The target is [ribosomal protein bS18]-alanine N-acetyltransferase from bacteria.

Target sequence: MSSLVEVTGDNFPTFQWDILEIERTSFPSPWDLNSFSSEIGRSISHLWTLLIDEVLKGYICFWIFANETHLMNIAVHPEWRGKGLGEGLLCKMIEVGISKGAKTAWLEVRPSNLVARSLYEKAGFKEVGFRPRYYKETNEDAIIMSLPLLSA

Starting minibinder sequence: SEEELAERAIERAKEEFKRRYRELGAENTSPMALFYTIAAGLKSGEAFQRLFREVADFLAEYLKEQAAQ

Backbone model:
């Protein structure tokens, strides 16, 4: 059984180490505990977890400001990738964004991250620009993508 | 130093974002489009990410002020 749970100051201790374990196994430059706790205190920031049978298997962090939302971080437990959890997390961002008046979603992604690019393209994100030499570990550009949220 | 020059570039870009965003108004401005335009001159992803965090903090405070009016 899956459920989506928003992380708050009250329940962050419940999730923090499971989040950090997934983060450290998912990214070459992972966020640390201070990065996640800083997001809990940031009024525009939203951190949600995805639980399977009450066990954390993924999370998403996004900002909502003005009439836009921006994906900051998304990860799924390695053994659960390719099973629709990333799509579920993105749907939560889109749902919360729309409920708070966001008209456009934005993100950056590595060109080499083919799995994430496929996920975003399936959700309707389109490439709208790039940022040269953004990821210093690999000297990769960042692809900038956007998604209109409230088109009739 | 290169570090000092980078710090000044970030601070200048942040102040330019604030100035333009206030001048144009929230209803006439995509904050992300403005951010990418201003950040185009930054030399590294670290500087870009730092500016983004500082711009987001400004937006959080600015939106609180607008909501209180």

All structures and effects on binding described here are computational predictions, not measurements.

## Design 1: F52K

With F52K applied to the starting design, predicted binding to the target is greatly enhanced. The starting binder cannot be placed reliably on the target, whereas Lys52, in helix 3, packs against the target's Trp63 and Met72, hydrogen-bonds to His70 and forms a salt bridge with Glu108. A flexible aliphatic chain may fit here better than a rigid aromatic ring. This design becomes the parent, the best so far and the basis for further mutation.

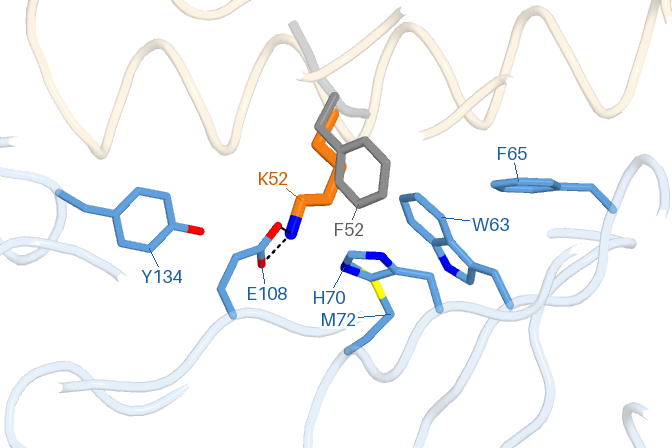
F52K (old side chain gray, new orange) among target residues (blue) including Trp63, His70, Met72 and Glu108. In every panel, a dashed line is a polar contact in that particular model; only those that persist from model to model count as bonds in the text.

## Design 2: Y36F

Within the binder, Y36F sharply decreases predicted affinity, and the parent is retained. Tyr36, in helix 2, lies against the target's Trp106, Glu108 and Ile144 and hydrogen-bonds to Glu108. Phenylalanine keeps the two hydrophobic partners but loses Glu108, while binder Ala33 parts from Trp106. The hydroxyl probably helps to seat the ring beside the carboxylate.

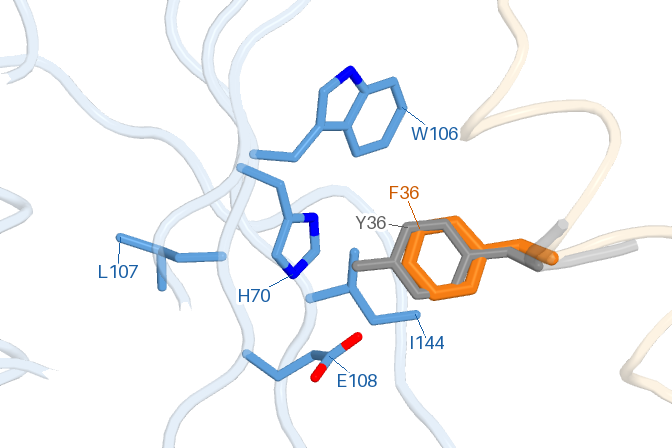
Y36F beside target Trp106, Glu108 and Ile144.

## Design 3: F48D and L59F

Together, F48D and L59F are expected to weaken the complex severely, and neither is kept. In the parent's helix 3, Phe48 rests on target Arg131 and Tyr134, and Leu59 on target Phe65; the variant has no reliable binding geometry. Either removing an aromatic surface at position 48 or crowding position 59 could be responsible.

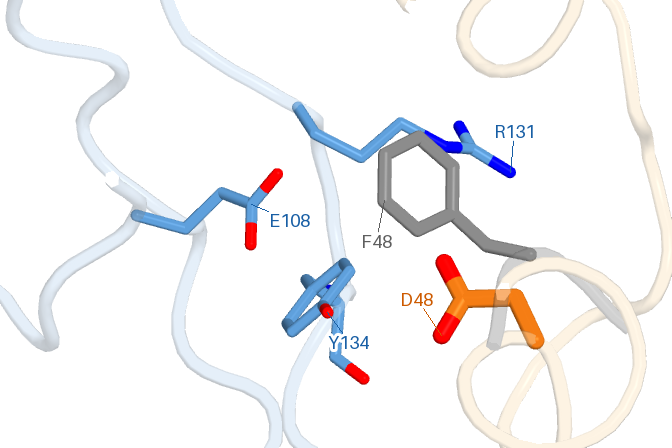
F48D superimposed on the parent's pose, with target Glu108, Arg131 and Tyr134.

## Design 4: L59I

Compared with the parent, L59I has the advantage in predicted binding and is carried forward. Both side chains pack against target Phe65. Binder Ala56 now meets that ring too, although Lys52 loses its contact with target Trp63. The β-branched isomer may let helix 3 settle more favorably on Phe65 while keeping the contact hydrophobic.

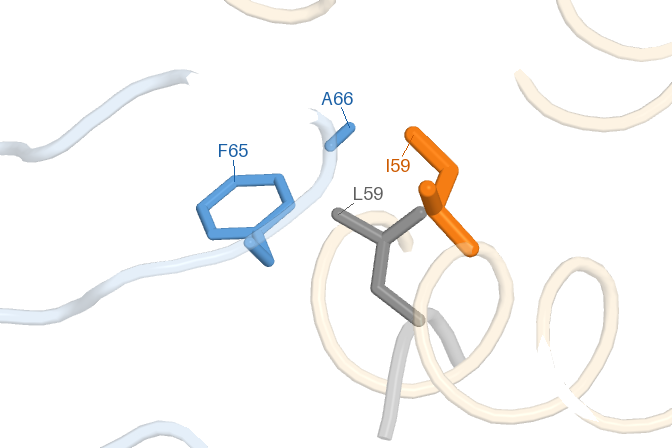
L59I beside target Phe65 and Ala66.

## Design 5: A60L

Engineered into the parent, A60L greatly loosens modelled binding and is discarded. Ala60, in helix 3, only grazes target Ile44, whereas leucine packs against it. Binder Gly45 gains a backbone hydrogen bond with target Tyr134 and Lys52 regains target Trp63, but binder Gln49 and Leu63 lose their packing on target Tyr134 and Ala66, respectively. Accommodating leucine's particular shape may shift the helix, at a cost that outweighs the new contacts.

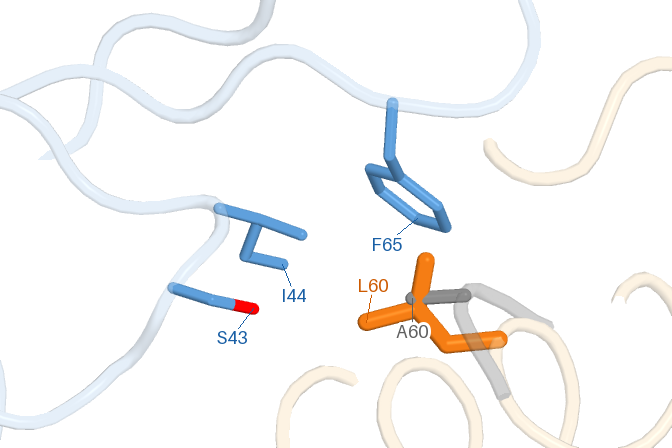
A60L near target Ser43, Ile44 and Phe65.

## Design 6: K43Q and A56F

With K43Q and A56F applied, binding is predicted to be much reduced, so the parent stands. The binder's loop residue Lys43 has no stable partner, while Gln43 hydrogen-bonds to target Asn139 and the Arg133 backbone and lies against Tyr134 and Lys136. In helix 3, Phe56 meets the same target rings as alanine, Trp63 and Phe65. Further polar contacts appear, but binder Gln49 and Lys52 lose hydrogen bonds to target Tyr134 and His70, respectively. Crowding at position 56 is plausible, though the two effects cannot be separated.

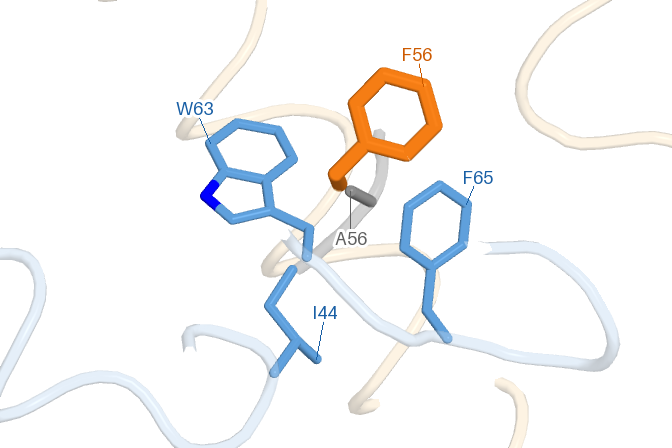
A56F beside target Ile44, Trp63 and Phe65.

## Design 7: K43R and D57A

The combined K43R and D57A change decreases the binder's computed affinity and is not retained. Arg43 gains only a glancing contact with target Pro132 and Arg133. In helix 3, Ala57 gives up the salt bridge to target Arg42, and binder Arg53 loses its own to target Glu39. The loss of these neighboring charge pairs is a likely, though not isolated, cause.

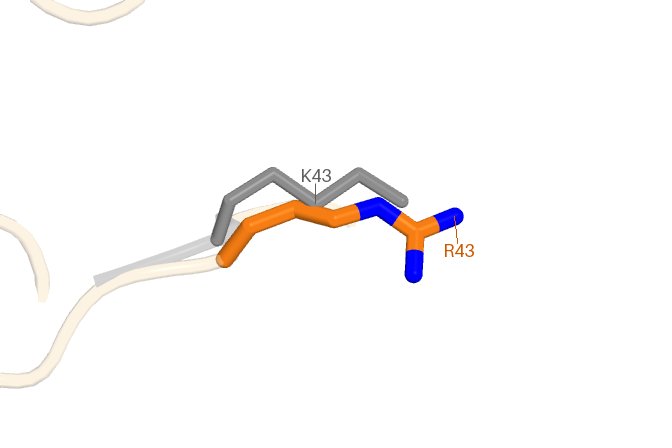
K43R, with no target residue near enough to be drawn.

## Design 8: A39G

A39G is expected to leave the strength of the complex essentially unchanged, and the parent keeps alanine. Either residue at this helix 2 position only brushes target Arg131, so the methyl group seems to contribute little. Elsewhere, binder Arg53 loses both its salt bridge to target Glu39 and its proximity to the like-charged Arg42, changes that may offset each other.

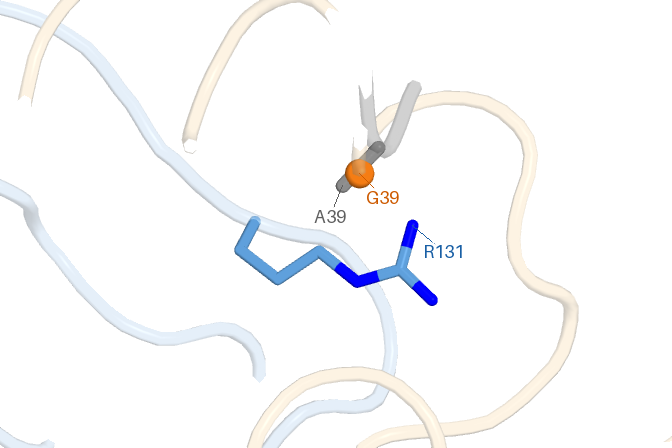
A39G beside target Arg131.

## Design 9: E2M and T29I

Set against the parent, the design carrying E2M and T29I is favored in predicted binding, and both mutations are kept. Position 2, in helix 1, has no lasting target contact before or after; loop position 29 gains a marginal one with target Ala66. Binder Met32 exchanges packing on target Glu68 for Ile144, while Tyr36 loses its packing on target Trp106 and its hydrogen bond to Glu108. These contacts do not explain the gain, and neither mutation can be credited alone.

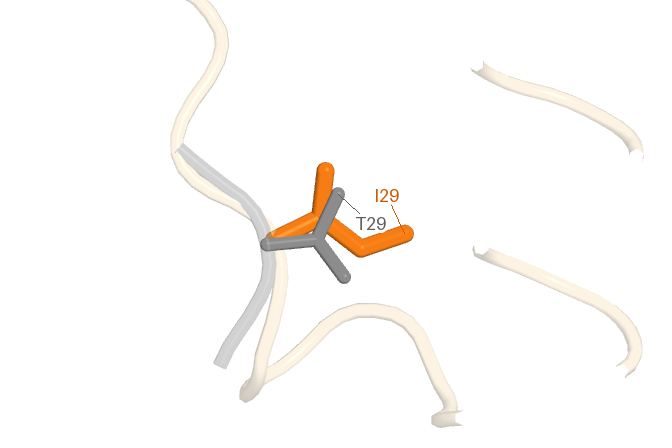
T29I, with no target residue within drawing distance.

## Design 10: A39G

Introduced into the new parent, A39G roughly preserves modelled binding and is not adopted. Binder residue 39 now hydrogen-bonds to target Arg131 through its backbone, which glycine does as well as alanine. A main-chain contact is consistent with this indifference to the methyl group.

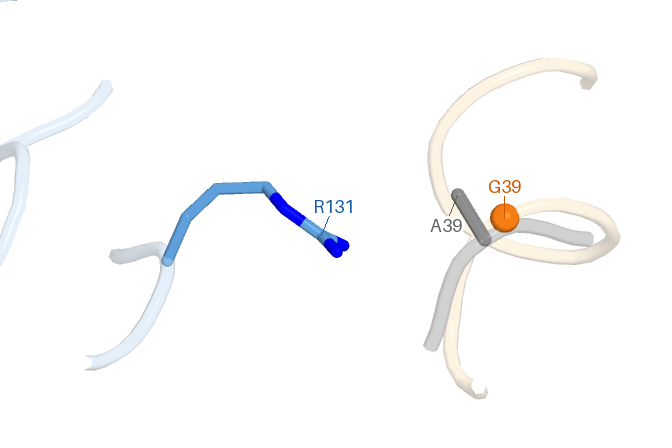
A39G and the target's Arg131.

## Design 11: P31D

With P31D applied, predicted binding falls steeply, and proline is retained. Pro31, in helix 2, nestles against target Phe65, Ala66 and Glu68. Aspartate gains a backbone hydrogen bond to Glu68 but loses Ala66 and brings its negative charge close to that glutamate; binder Met32 also leaves target Ile144. Charge repulsion and the loss of proline's rigid, nonpolar ring probably both contribute.

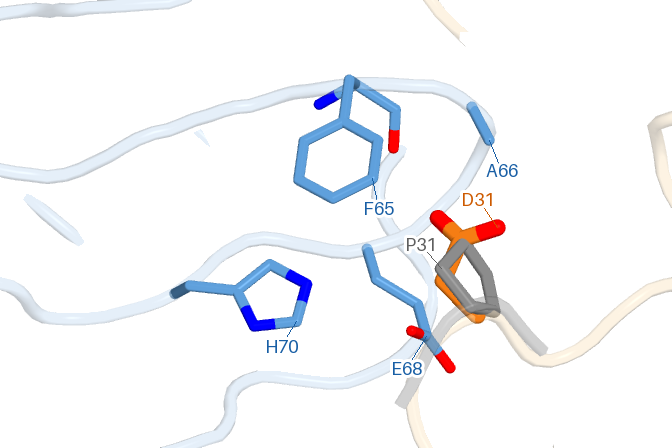
P31D beside target Phe65, Ala66 and Glu68.

## Design 12: E27Y and R53L

Within the binder, E27Y and R53L together greatly decrease predicted affinity, and both are dropped. Loop residue Glu27 skims target Asn67 and Lys103, whereas tyrosine packs against Asn67. In helix 3, Arg53 hydrogen-bonds to target Ser38, pairs with Glu39 and lies along Arg42 and Trp63; leucine keeps only Trp63. Losing this polar network may explain the decline, which occurs even though binder Tyr36 recovers its contacts with target Trp106 and Glu108. A contribution from E27Y cannot be excluded.

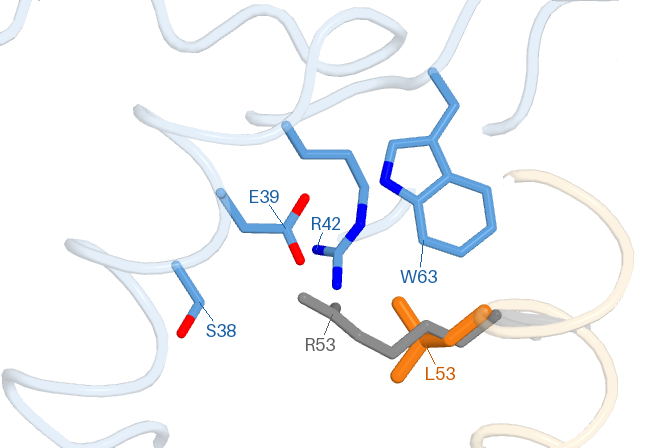
R53L with target Ser38, Glu39, Arg42 and Trp63.

## Design 13: K52N

K52N is expected to weaken the complex drastically, so lysine stays. In the parent, Lys52 forms a salt bridge with target Glu108; with asparagine, the binder has no dependable placement. A short, polar amide can probably neither reach the carboxylate nor cover the nearby nonpolar surface.

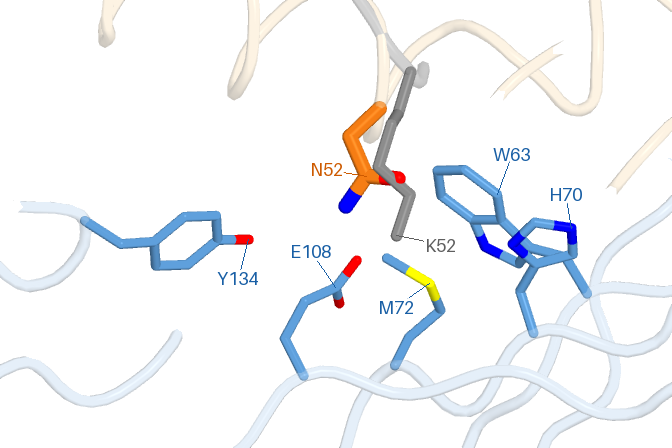
K52N superimposed on the parent's pose, with target Trp63, His70, Met72 and Glu108.

## Design 14: P31R and M32H

Against the double mutation P31R and M32H, the parent holds a large advantage in predicted binding and is retained. Its Pro31 contacts target Phe65, Ala66 and Glu68, while Met32 makes a backbone hydrogen bond to target Glu68 and packs against His70, Trp106 and Ile144. No trustworthy arrangement emerges for the variant. This end of helix 2 appears to need nonpolar side chains, although either mutation could dominate.

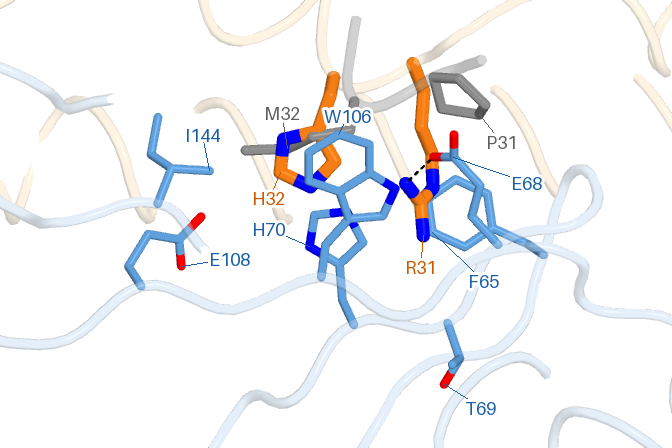
P31R and M32H near target Phe65, Glu68, His70, Trp106 and Ile144.

## Design 15: F35I

Engineered into the parent, F35I tightens modelled binding and is carried forward. Phe35, in helix 2, packs against target Phe65, yet isoleucine has no persistent target contact. Instead, binder Met32 moves from target Ile144 onto Phe65 and Glu68, and binder Glu27 gains a backbone hydrogen bond to target Lys103. The benefit may be indirect, with the smaller side chain leaving its neighbors room to settle.

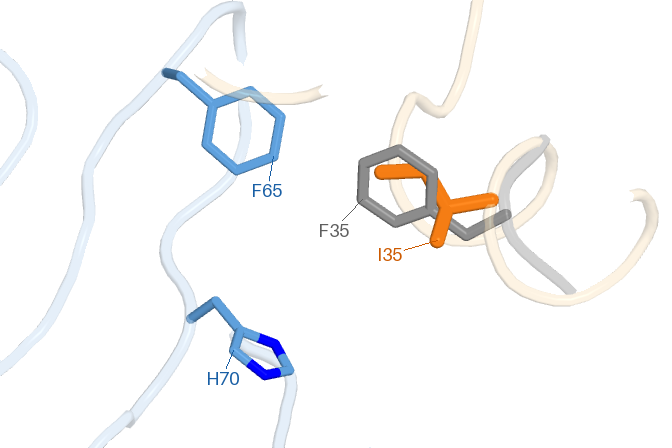
F35I near target Phe65 and His70.

## Design 16: F48L and A56L

With F48L and A56L applied, computed binding is strongly reduced, and neither is kept. Both helix 3 positions keep their target partners: Arg131 and Tyr134 for residue 48, Trp63 and Phe65 for residue 56. However, binder Glu27, Ile29 and Ala39 lose backbone hydrogen bonds to the target, while Tyr36 gains one. A larger residue 56 may prop the surfaces apart, but the missing ring at position 48 could also matter.

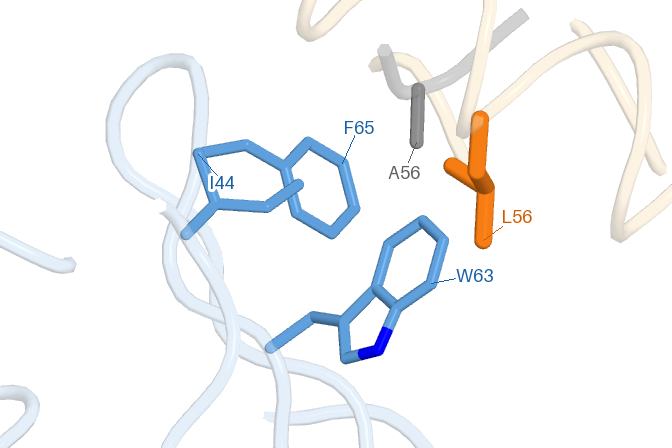
A56L beside target Ile44, Trp63 and Phe65.

## Design 17: K52L

The K52L change does not appreciably alter the binder's predicted affinity, and the parent keeps lysine. Leucine still packs against target Trp63 and Met72, but gives up His70 and the salt bridge to Glu108. The charge therefore appears dispensable in this parent. Taken with the phenylalanine and asparagine variants, this suggests that position 52 chiefly needs an aliphatic side chain of suitable size.

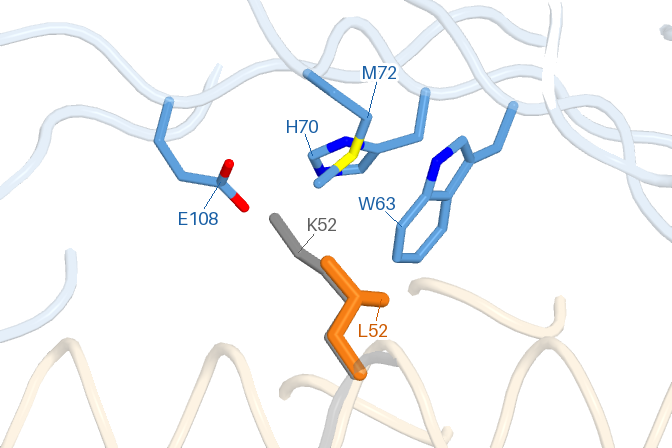
K52L among target Trp63, His70, Met72 and Glu108.

## Design 18: A26H and A56F

A26H with A56F is expected to weaken the complex greatly, and the pair is discarded. Loop position 26 remains at the fringe of target Asn67. Phe56 adds target His70 to alanine's partners, Trp63 and Phe65, but binder Glu27 and Ile29 lose their backbone hydrogen bonds and Met32 leaves target Phe65. Every design that enlarges Ala56 fares much worse, which points to limited space, although each carries a second mutation.

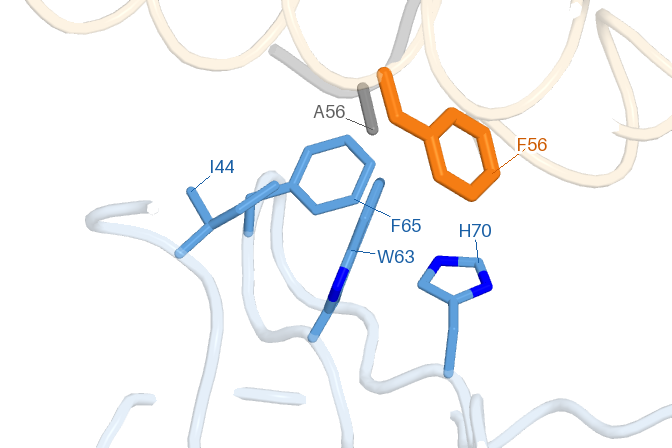
A56F with target Ile44, Trp63, Phe65 and His70.

## Design 19: A60H

A60H and the parent are roughly tied in predicted binding, so alanine remains. Where Ala60 lightly touches target Ile44 and Phe65, histidine packs against Ile44 and hydrogen-bonds to Ser43, while binder Glu27 loses its bond to target Lys103. Size alone thus cannot explain the result for A60L; a flat, polar ring may suit this edge of the site better than a branched hydrocarbon.

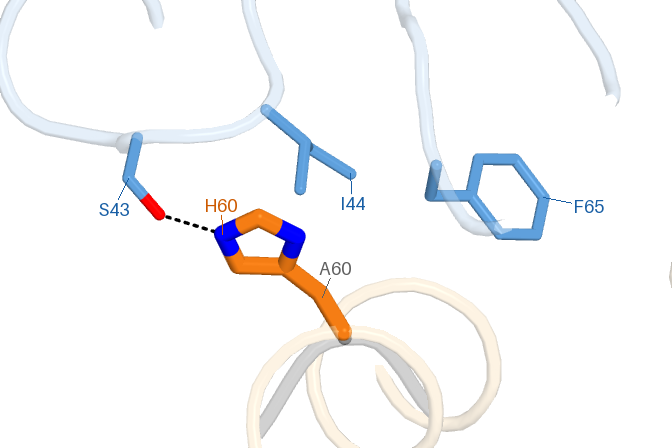
A60H near target Ser43, Ile44 and Phe65.

## The final design and the target's preferences

The best design overall is design 15, which carries E2M, T29I, F35I, F52K and L59I. It is predicted to bind far better than the starting design, and its interface is modelled with confidence.

Final sequence: SMEELAERAIERAKEEFKRRYRELGAENISPMALIYTIAAGLKSGEAFQRLKREVADFIAEYLKEQAAQ

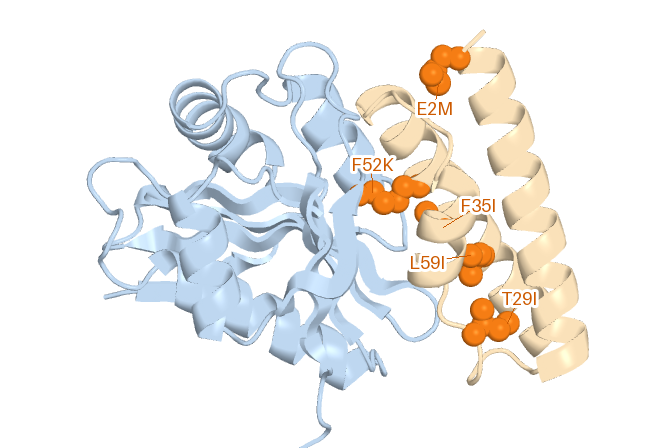
The final complex, with the target pale blue, the binder pale orange and side chains that differ from the start as orange spheres.

The predictions favor a binder whose second and third helices cover the target's strand residues Trp63, Phe65, His70, Met72 and Trp106 with closely fitting, largely nonpolar side chains. In helix 3, this means lysine or leucine at position 52 rather than phenylalanine or asparagine, and isoleucine over leucine at 59. Paired mutations also support a small Ala56 and an aromatic Phe48 against target Arg131 and Tyr134. In helix 2, the favored residues are Pro31, isoleucine over phenylalanine at 35, a tyrosine at 36 whose hydroxyl can reach target Glu108, and probably the flexible Met32.

Polar contacts border this core. The predictions favor keeping binder Arg53 and Asp57 opposite target Glu39 and Arg42, although neither is tested alone, and backbone hydrogen bonds link binder residues 27, 29, 39 and 42 to target Lys103, Asn67 and Arg131. Glycine is tolerated at position 39 and histidine at 60. The changes to avoid are a negative charge beside target Glu68, leucine at 60, loss of the Tyr36 hydroxyl and, most likely, added bulk at 56, where even a side chain that gains a local contact accompanies weaker predicted binding.